Antibody Fv variants against a bacterial DUF493 protein

The target is a small bacterial protein of the DUF493 family. The Fv's site spans its beta strands, the adjoining loops, part of the N-terminal helix and the C-terminal tail.

Target sequence: MDAYVTFKNKLDEIHTWPSPYLFKFVIPSAKKGELLSLMPTGMVQERSSSNEKYVSISLTAQMDNSDEVVAVYKQVSKIEGIVTL

Starting Fv: VH: QVQLQQSGPRLVRPSQTLSLTCAISGDSISNDDLFWSWIRQSPSRGLEWLGRTFYFHVWMNDYAVSVKSRITVNPDTSRNQFTLQLNSVTPEDTALYYCARENLFYFDDDPLFFDYWGQGTLVTVSS VL: QSALTQPASVSGSPGQSITISCTGTSSDGGKLYFVNWYQQHPDKAPKVLLYEGKPASSGVSSRFSGSKSGNTASLTISGLQAEDQADYHCSSTASGNTIVFGGGTKLTVL

Modelled complex:
């Protein structure tokens, strides 16, 4: 079974959609604009690493269903240097 | 004080499943700021990260490409422990196995490194 | 073969400075992300020294420092002491939320 299908099914077991969903990422600072351009509109909290080479992004967005959540993960996983939760 | 205590068999026959347990004290496996990993070490390969489990919305896993088809890392929240299962082992899986805790990068002082390690379990795979 | 290349061994005399390199060798251009350094004495688990060039705890001596330039990270140990004799490992985050280690470097203090 595709890991994203498994993830989607797990999300559907614990969420009633639409629902707020918290995304968390750590990325190279230079990639922040690329990341945010792929994200839905939401509440953003940022924190830079002490050497300022990385930024932690927490973004809470209203998501209509688990397919939309998975679509975000699929797109952002292509960003070089990304760590996704 | 956080401590990781490993247990499990030290001899496994080829084609069988290698299973190890890591018991956590001084911390909770359900802490959503932490990752729980298995790492192994052999003379020919050095340190090799195998995979992790962590909680974020749901229990999640990341696995090394080299073992992805054979590995499972599971949490056991009721016993505050996590396990490694590595299927279909060969003598190349002979190694010193460690469990380790990894902090999630959250702020500029929240680094992604392995801060607590178990004592290590040498597992030999042979007939 | 490790995704990160380290020299197999380095040596130095007490009081000297030595540098251990860690170079990416993967098809992703060898780029390094979240570089960590671990010290391992015989029969012991690795212990983190540096994360992203910073000491991991107040117990890490200021004699240990790290840098990164291009595809290479470096661990420098100044004022070499007998207790520094150990294996040293670098790690980096790789694609798919994975972690890769270097092959390890044995440091001998002569």
């Amino acid at each position: 079974m595709d890991a994203y299908v498994t993830f989607k099914n797990k999300l559907d077991e614990i969420h009633t959609w639409p629902s707020p969903y918290l995304f968390k990422f750590v990325i190279p600072s230079a990639k922040k604009g690329e990341l945010l351009s792929l994200m839905p509109t939401g509440m953003v909290q940022e924190r830079s690493s002490s050497n300022e080479k990385y930024v932690s992004i927490s973004l809470t967005a209203q998501m209509d269903n688990s397919d939309e959540v998975v679509a975000v993960y699929k797109q952002v996983s292509k960003i070089e240097g990304i760590v996704t939760l | 004080q956080v401590q990781l205590q490993q247990s499990g068999p030290r001899l496994v026959r080829p084609s069988q499943t290698l299973s190890l347990t890591c018991a956590i004290s001084g911390d909770s496996i359900s802490n959503d700021d932490l990752f729980w990993s298995w790492i192994r070490q052999s003379p020919s390969r050095g340190l090799e990260w195998l995979g992790r489990t962590f909680y974020f919305h749901v229990w999640m896993n990341d696995y090394a490409v080299s073992v992805k088809s054979r590995i499972t890392v599971n949490p056991d929240t009721s016993r505050n422990q996590f396990t490694l299962q590595l299927n279909s082992v060969t003598p190349e899986d002979t190694a010193l196995y460690y469990c380790a805790r990894e902090n999630l990068f959250y702020f500029d002082d929240d680094p992604l490194f392995f801060d607590y390690w178990g004592q290590g379990t040498l597992v030999t795979v042979s007939s | 073969q490790s995704a990160l290349t380290q020299p197999a061994s380095v040596s130095g005399s007490p009081g000297q400075s030595i540098t251990i390199s860690c170079t990416g060798t993967s098809s992703d251009g060898g780029k390094l992300y979240f570089v960590n350094w671990y010290q391992q004495h015989p029969d012991k688990a690795p212990k983190v020294l540096l994360y992203e060039g910073k000491p991991a705890s107040s117990g890490v001596s200021s004699r240990f420092s790290g840098s990164k330039s291009g595809n290479t990270a470096s661990l420098t140990i100044s004022g070499l002491q007998a207790e520094d004799q150990a294996d040293y490992h670098c790690s980096s985050t790789a694609s798919g939320n994975t972690i890769v280690f270097g092959g390890g470097t044995k440091l001998t203090v002569l």

All structures and binding outcomes here are computed, not measured. Numbering is sequential along each chain; binder residues carry VH or VL, and unprefixed residues are the target's. Each variant is made from, and compared with, the working design, meaning the best so far.

1. VH Val58Ile/Leu104Ile/Tyr106Phe alters three contacts: VH Val58 lies against Phe7, Lys10, Leu11 and Ile14, VH Leu104 against Leu85, and VH Tyr106 against Lys24. Predicted binding goes down, so the starting Fv stays. VH Phe106 adds Ser56 and Leu85, but VH Ile58 loses Leu11, and hydrogen bonds from VH Trp59 to Lys10 and VL Asn97 to the Thr84 side chain disappear. A poorer fit on the helix is plausible, though no mutation is isolated.

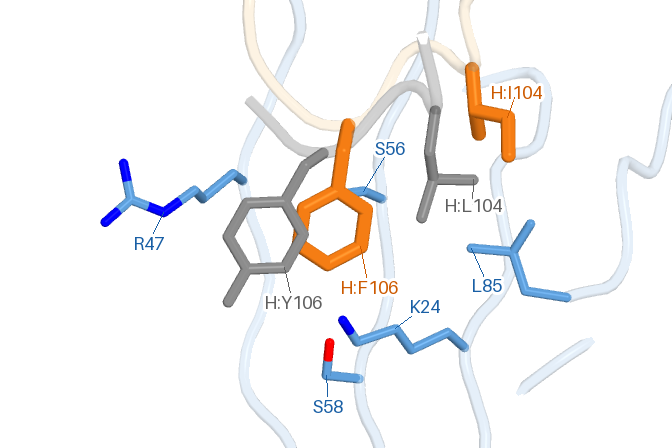
VH Tyr106Phe/Leu104Ile near Lys24, Ser56 and Leu85, with old side chains gray, new ones orange and target residues blue. The close-ups each come from a single predicted structure, whose polar contacts are dashed; the text follows the consensus of the predictions, so the two can differ.

2. VH Asp108Thr changes a CDR-H3 residue that only grazes Ser49 and Ser50. It is predicted to strengthen binding and is carried forward. The threonine merely brushes Arg47, while VH Phe107 leaves Arg47 and VL Tyr33 leaves Tyr54, so the contacts do not explain the gain.

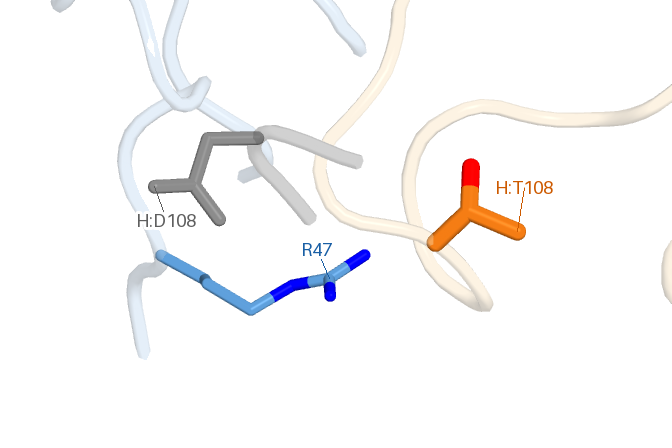
VH Asp108Thr beside Arg47, with the old binder laid onto the new pose.

3. VL Tyr33Lys replaces a CDR-L1 ring that rests on Pro28, Glu80 and Gly81 and hydrogen-bonds to Glu80. The computed verdict is far worse, and tyrosine stays. The Fv cannot be placed reliably; presumably a flexible, charged chain is a poor substitute for a flat ring over proline and glycine.

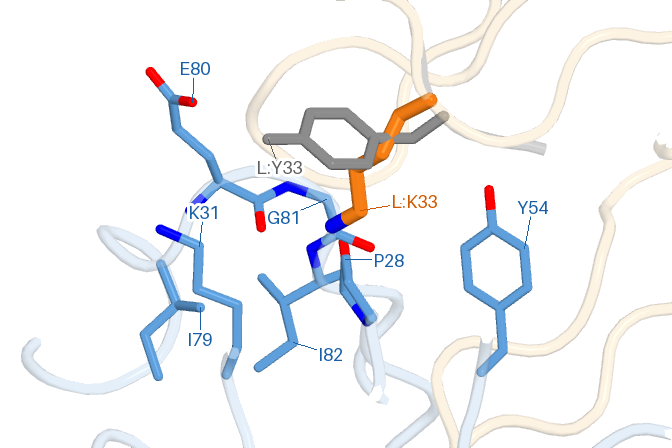
VL Tyr33Lys laid onto the earlier design's pose, near Pro28, Glu80 and Gly81.

4. VL Lys54Arg, in CDR-L2, exchanges a hydrogen-bond donor to Ser50. On this prediction, binding would be about the same, and lysine stays. Arginine only skims Ser50 and Asn51, suggesting that the bond contributes little.

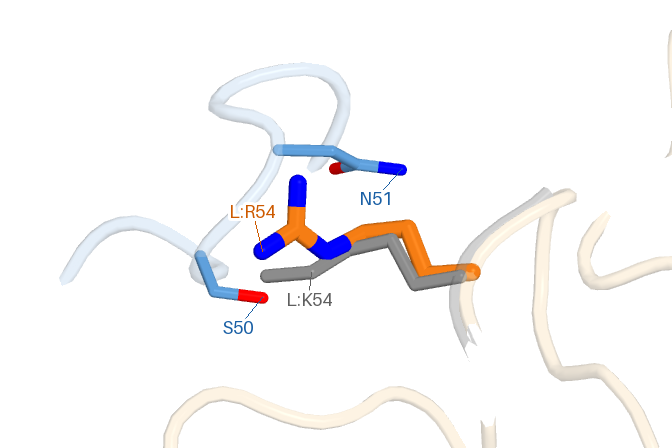
VL Lys54Arg beside Ser50 and Asn51.

5. VH His57Ile/Phe105Tyr comes with VL Phe34Trp. VH His57 contacts Tyr21 and Leu22, bonding to the latter's backbone; VH Phe105 touches Val26, Ser49 and Ser56; VL Phe34 sits among Val26, Tyr54 and Val83, its backbone bonded to Tyr54. The prediction places this variant far below the working design, and it is dropped. No dependable pose emerges. Losing the histidine's bond or crowding in a tryptophan could be responsible, but the three effects cannot be separated.

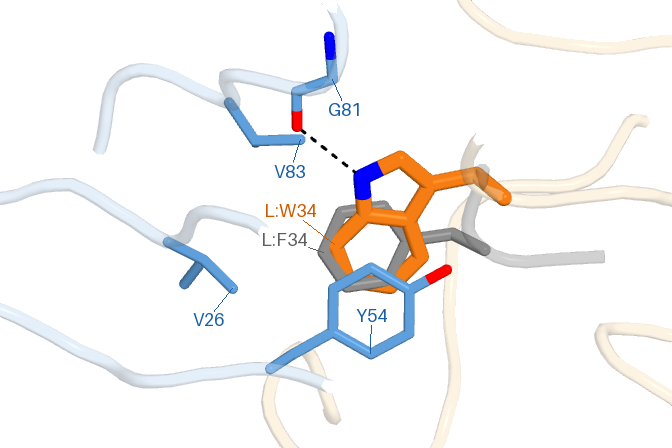
VL Phe34Trp among Val26, Tyr54, Gly81 and Val83.

6. VL Glu52His removes a CDR-L2 carboxylate that lies against Tyr54 and hydrogen-bonds to it. Predicted binding falls steeply, so glutamate stays. The new geometry is uncertain, but histidine probably lacks the reach or charge to partner the tyrosine as well.

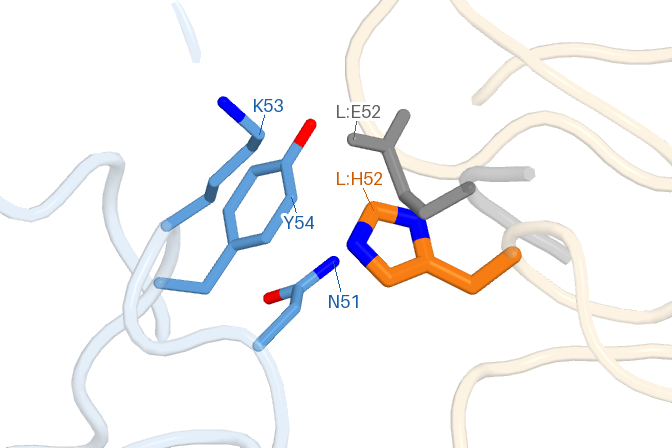
VL Glu52His near Asn51, Lys53 and Tyr54.

7. VH Asp109Ala takes away a CDR-H3 salt bridge to Arg47. It greatly weakens modelled binding and is discarded. Alanine just rests on Ser49, which suggests that this polar, basic edge of the target favors a carboxylate.

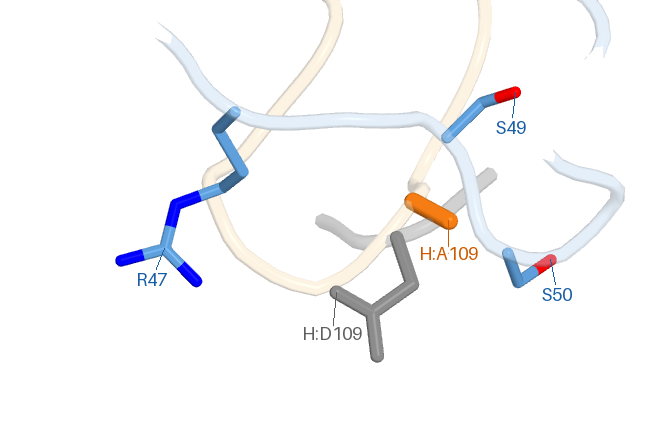
VH Asp109Ala near Arg47, Ser49 and Ser50.

8. VL Tyr33Phe keeps the ring but deletes the hydroxyl bonded to Glu80. The computed call is no real difference, and tyrosine stays. Phenylalanine still covers Pro28, Glu80 and Gly81, so the ring seems to matter more than the hydroxyl.

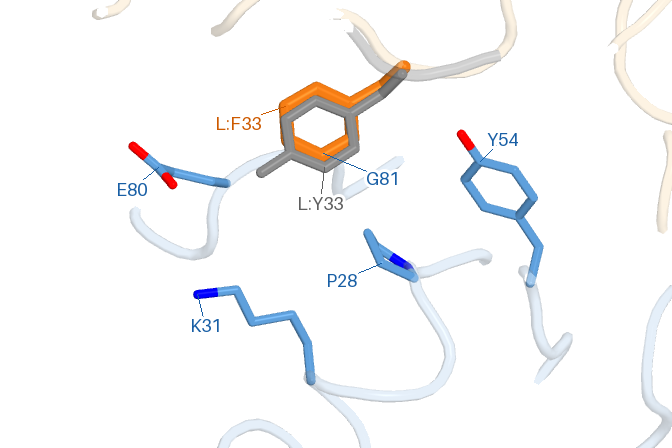
VL Tyr33Phe against Pro28, Glu80 and Gly81.

9. VH Met60Arg changes a CDR-H2 residue lying against Phe7 and Leu85. On this prediction, binding would be stronger, and the variant becomes the working design. Arginine keeps Phe7 and hydrogen-bonds to the Leu85 backbone. A flexible stem with a polar tip probably suits this spot, where an aromatic ring meets the end of the target chain.

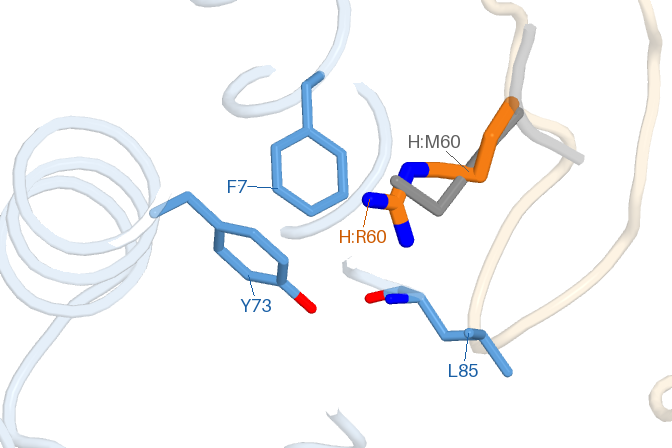
VH Met60Arg near Phe7, Tyr73 and Leu85.

10. VH Asp110Gly strips out a CDR-H3 side chain bonded to both the backbone and hydroxyl of Ser50. The prediction puts it level with the working design, which is kept. Glycine makes no lasting contact and VH Phe105 loses Ser56, but VH Asp109 picks up the Ser50 backbone, perhaps compensating.

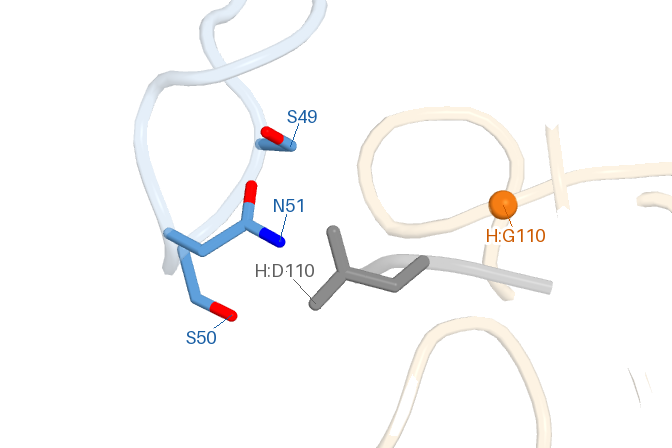
VH Asp110Gly beside Ser49, Ser50 and Asn51.

11. VH Arg60Tyr puts a ring where arginine touches Phe7 and bonds to the Leu85 backbone. Predicted binding drops sharply, and arginine stays. With no trustworthy pose, one can only infer that a broad, rigid side chain fits poorly here.

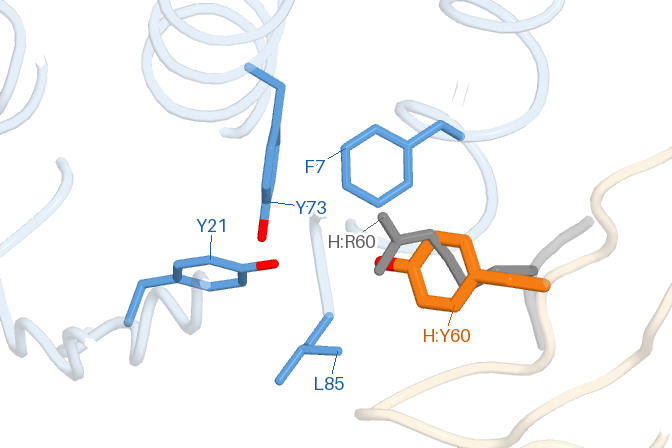
VH Arg60Tyr near Phe7, Tyr21, Tyr73 and Leu85.

12. VL Tyr33Trp enlarges the ring now covering Pro28, Tyr54, Glu80 and Gly81. It leaves computed binding essentially as is and is not adopted. Tryptophan covers the same residues. Elsewhere, VH Asp109 regains its Arg47 salt bridge, VH Leu112 meets Val83, and VL Lys68 loses its bond to Tyr54. The patch apparently accepts aromatics of different sizes.

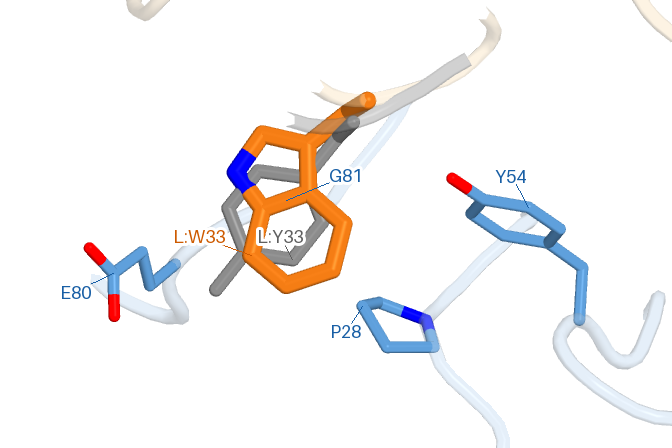
VL Tyr33Trp against Pro28, Tyr54, Glu80 and Gly81.

13. VH Thr108Asp/Asp110Ile/Pro111Ala reworks CDR-H3, where the threonine brushes Arg47, the aspartate bonds to Ser50 and the proline has no stable contact. The computed verdict is better, and all three are carried forward. VH Ile110 lies across Val26, Ser49, Tyr54, Val55 and Ser56, while VH Phe105 leaves Val26. VH Asp109 engages the Ser50 backbone, and VH Asp33 gains a salt bridge to Lys24. Since the other two mutated residues still make little or no contact, hydrophobic packing by the isoleucine is the likeliest explanation, though it is not tested alone.

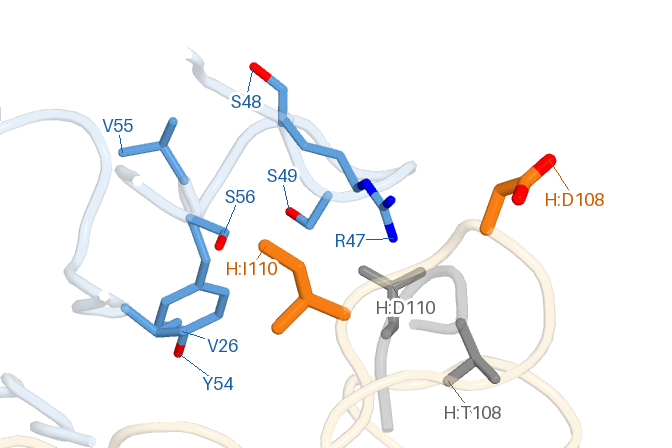
VH Asp110Ile/Thr108Asp near Val26, Arg47, Ser49, Tyr54 and Ser56.

14. VH Val58Phe/Leu104Ile with VL Lys54Arg changes residues touching the N-terminal helix, Leu85 and Ser50, respectively. On this prediction, binding would be little different, and the working design stands. All three keep their partners, although VH Trp59 loses its bond to Lys10, VH Ile110 leaves Val26 and VL Thr93 leaves Val83. The helix face seems able to accommodate a ring.

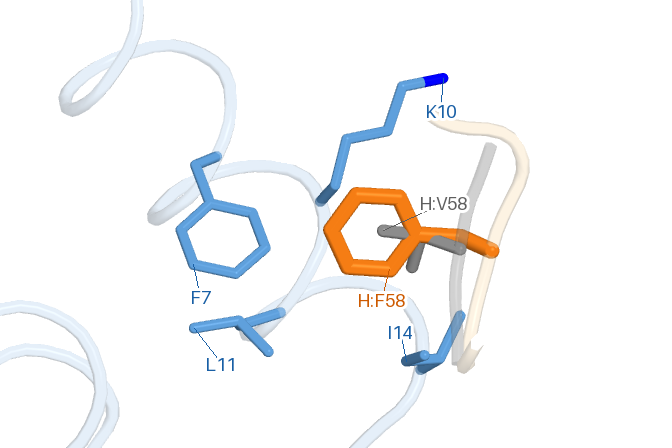
VH Val58Phe against Phe7, Lys10, Leu11 and Ile14.

15. VH Arg60Gln shortens and neutralizes the side chain spanning Phe7 and the Leu85 backbone. Its predicted binding ranks alongside the working design, so arginine stays. Glutamine keeps Phe7 without the backbone bond, implying that neither that bond nor the charge is essential.

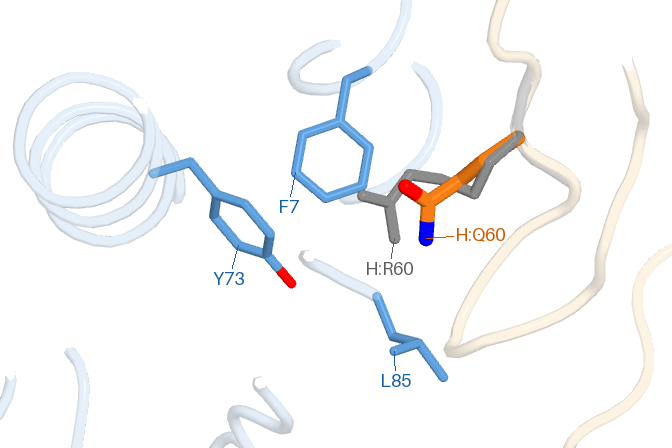
VH Arg60Gln near Phe7, Tyr73 and Leu85.

16. VH Leu104Ile, now alone, shifts the branch point of a side chain touching Leu85. Predicted binding is flat, and leucine stays. Isoleucine holds Leu85, while VH Phe35 gains Val83 and VH Ile110 loses Val26. This tolerance hints that the first variant's setback comes from its other mutations, although the background differs.

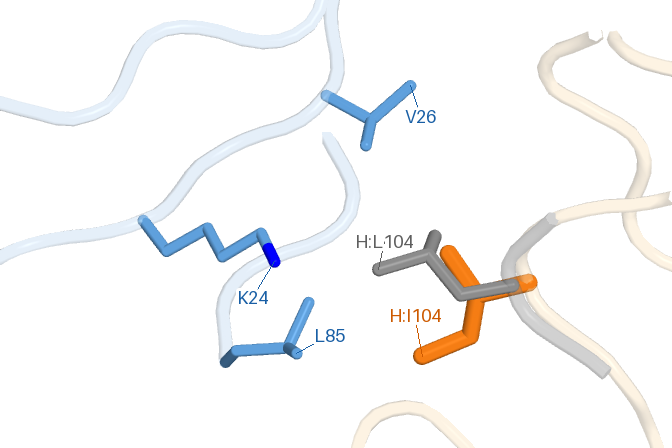
VH Leu104Ile near Lys24, Val26 and Leu85.

17. VH Phe54Tyr/Arg60Gln with VL Lys54Arg alters a ring on Leu85, the link between Phe7 and the Leu85 backbone, and a donor to Ser50. Together they leave modelled binding about where it is and are not kept. Tyrosine still meets Leu85, glutamine retains only Phe7, and arginine bonds to Ser50, so the preserved packing probably suffices.

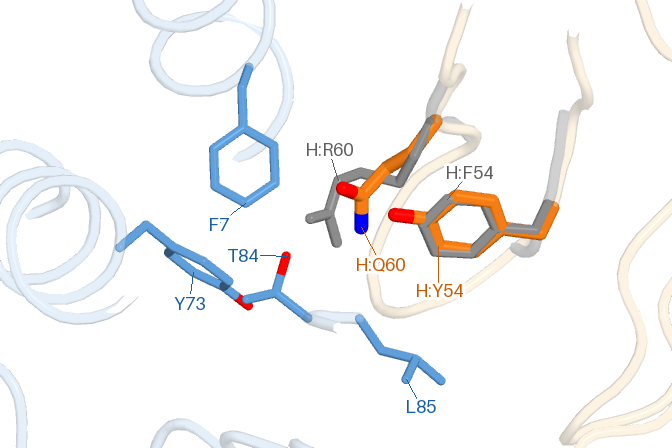
VH Arg60Gln/Phe54Tyr near Phe7, Tyr73, Thr84 and Leu85.

The best design of the series is variant 13, with a confidently modelled interface and predicted binding far better than the start. Its net mutations are VH Met60Arg/Asp110Ile/Pro111Ala, since VH position 108 returns to aspartate.

Final Fv: VH: QVQLQQSGPRLVRPSQTLSLTCAISGDSISNDDLFWSWIRQSPSRGLEWLGRTFYFHVWRNDYAVSVKSRITVNPDTSRNQFTLQLNSVTPEDTALYYCARENLFYFDDIALFFDYWGQGTLVTVSS VL: QSALTQPASVSGSPGQSITISCTGTSSDGGKLYFVNWYQQHPDKAPKVLLYEGKPASSGVSSRFSGSKSGNTASLTISGLQAEDQADYHCSSTASGNTIVFGGGTKLTVL

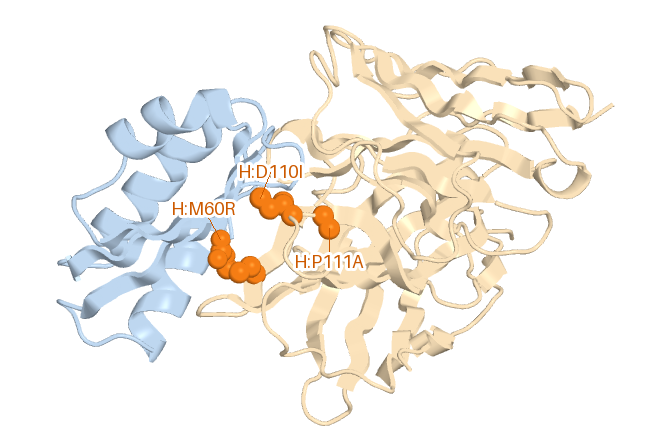
The final complex, with the target pale blue, the binder pale orange and side chains that differ from the start as orange spheres.

Against this target, the predictions favor hydrophobic cover edged by polar contacts. VH Phe35, VH Phe54, VH Phe56 and VH Leu104 surround Leu85, VH Val58 meets the helix, and VH His57 bonds to the Leu22 backbone. VL Phe34 and an aliphatic side chain at VH 110 cover Val26 and Tyr54. The preferred designs also have an aromatic ring at VL 33, a flexible polar residue such as arginine or glutamine at VH 60, and carboxylates at VL 52, facing Tyr54, and VH 109, near Arg47 and Ser50. Conservative swaps at VH 104 and VL 54 make little predicted difference. The changes to avoid, on these predictions, are lysine at VL 33, histidine at VL 52, alanine at VH 109 and tyrosine at VH 60, along with the combinations in variant 5 and, less severely, variant 1.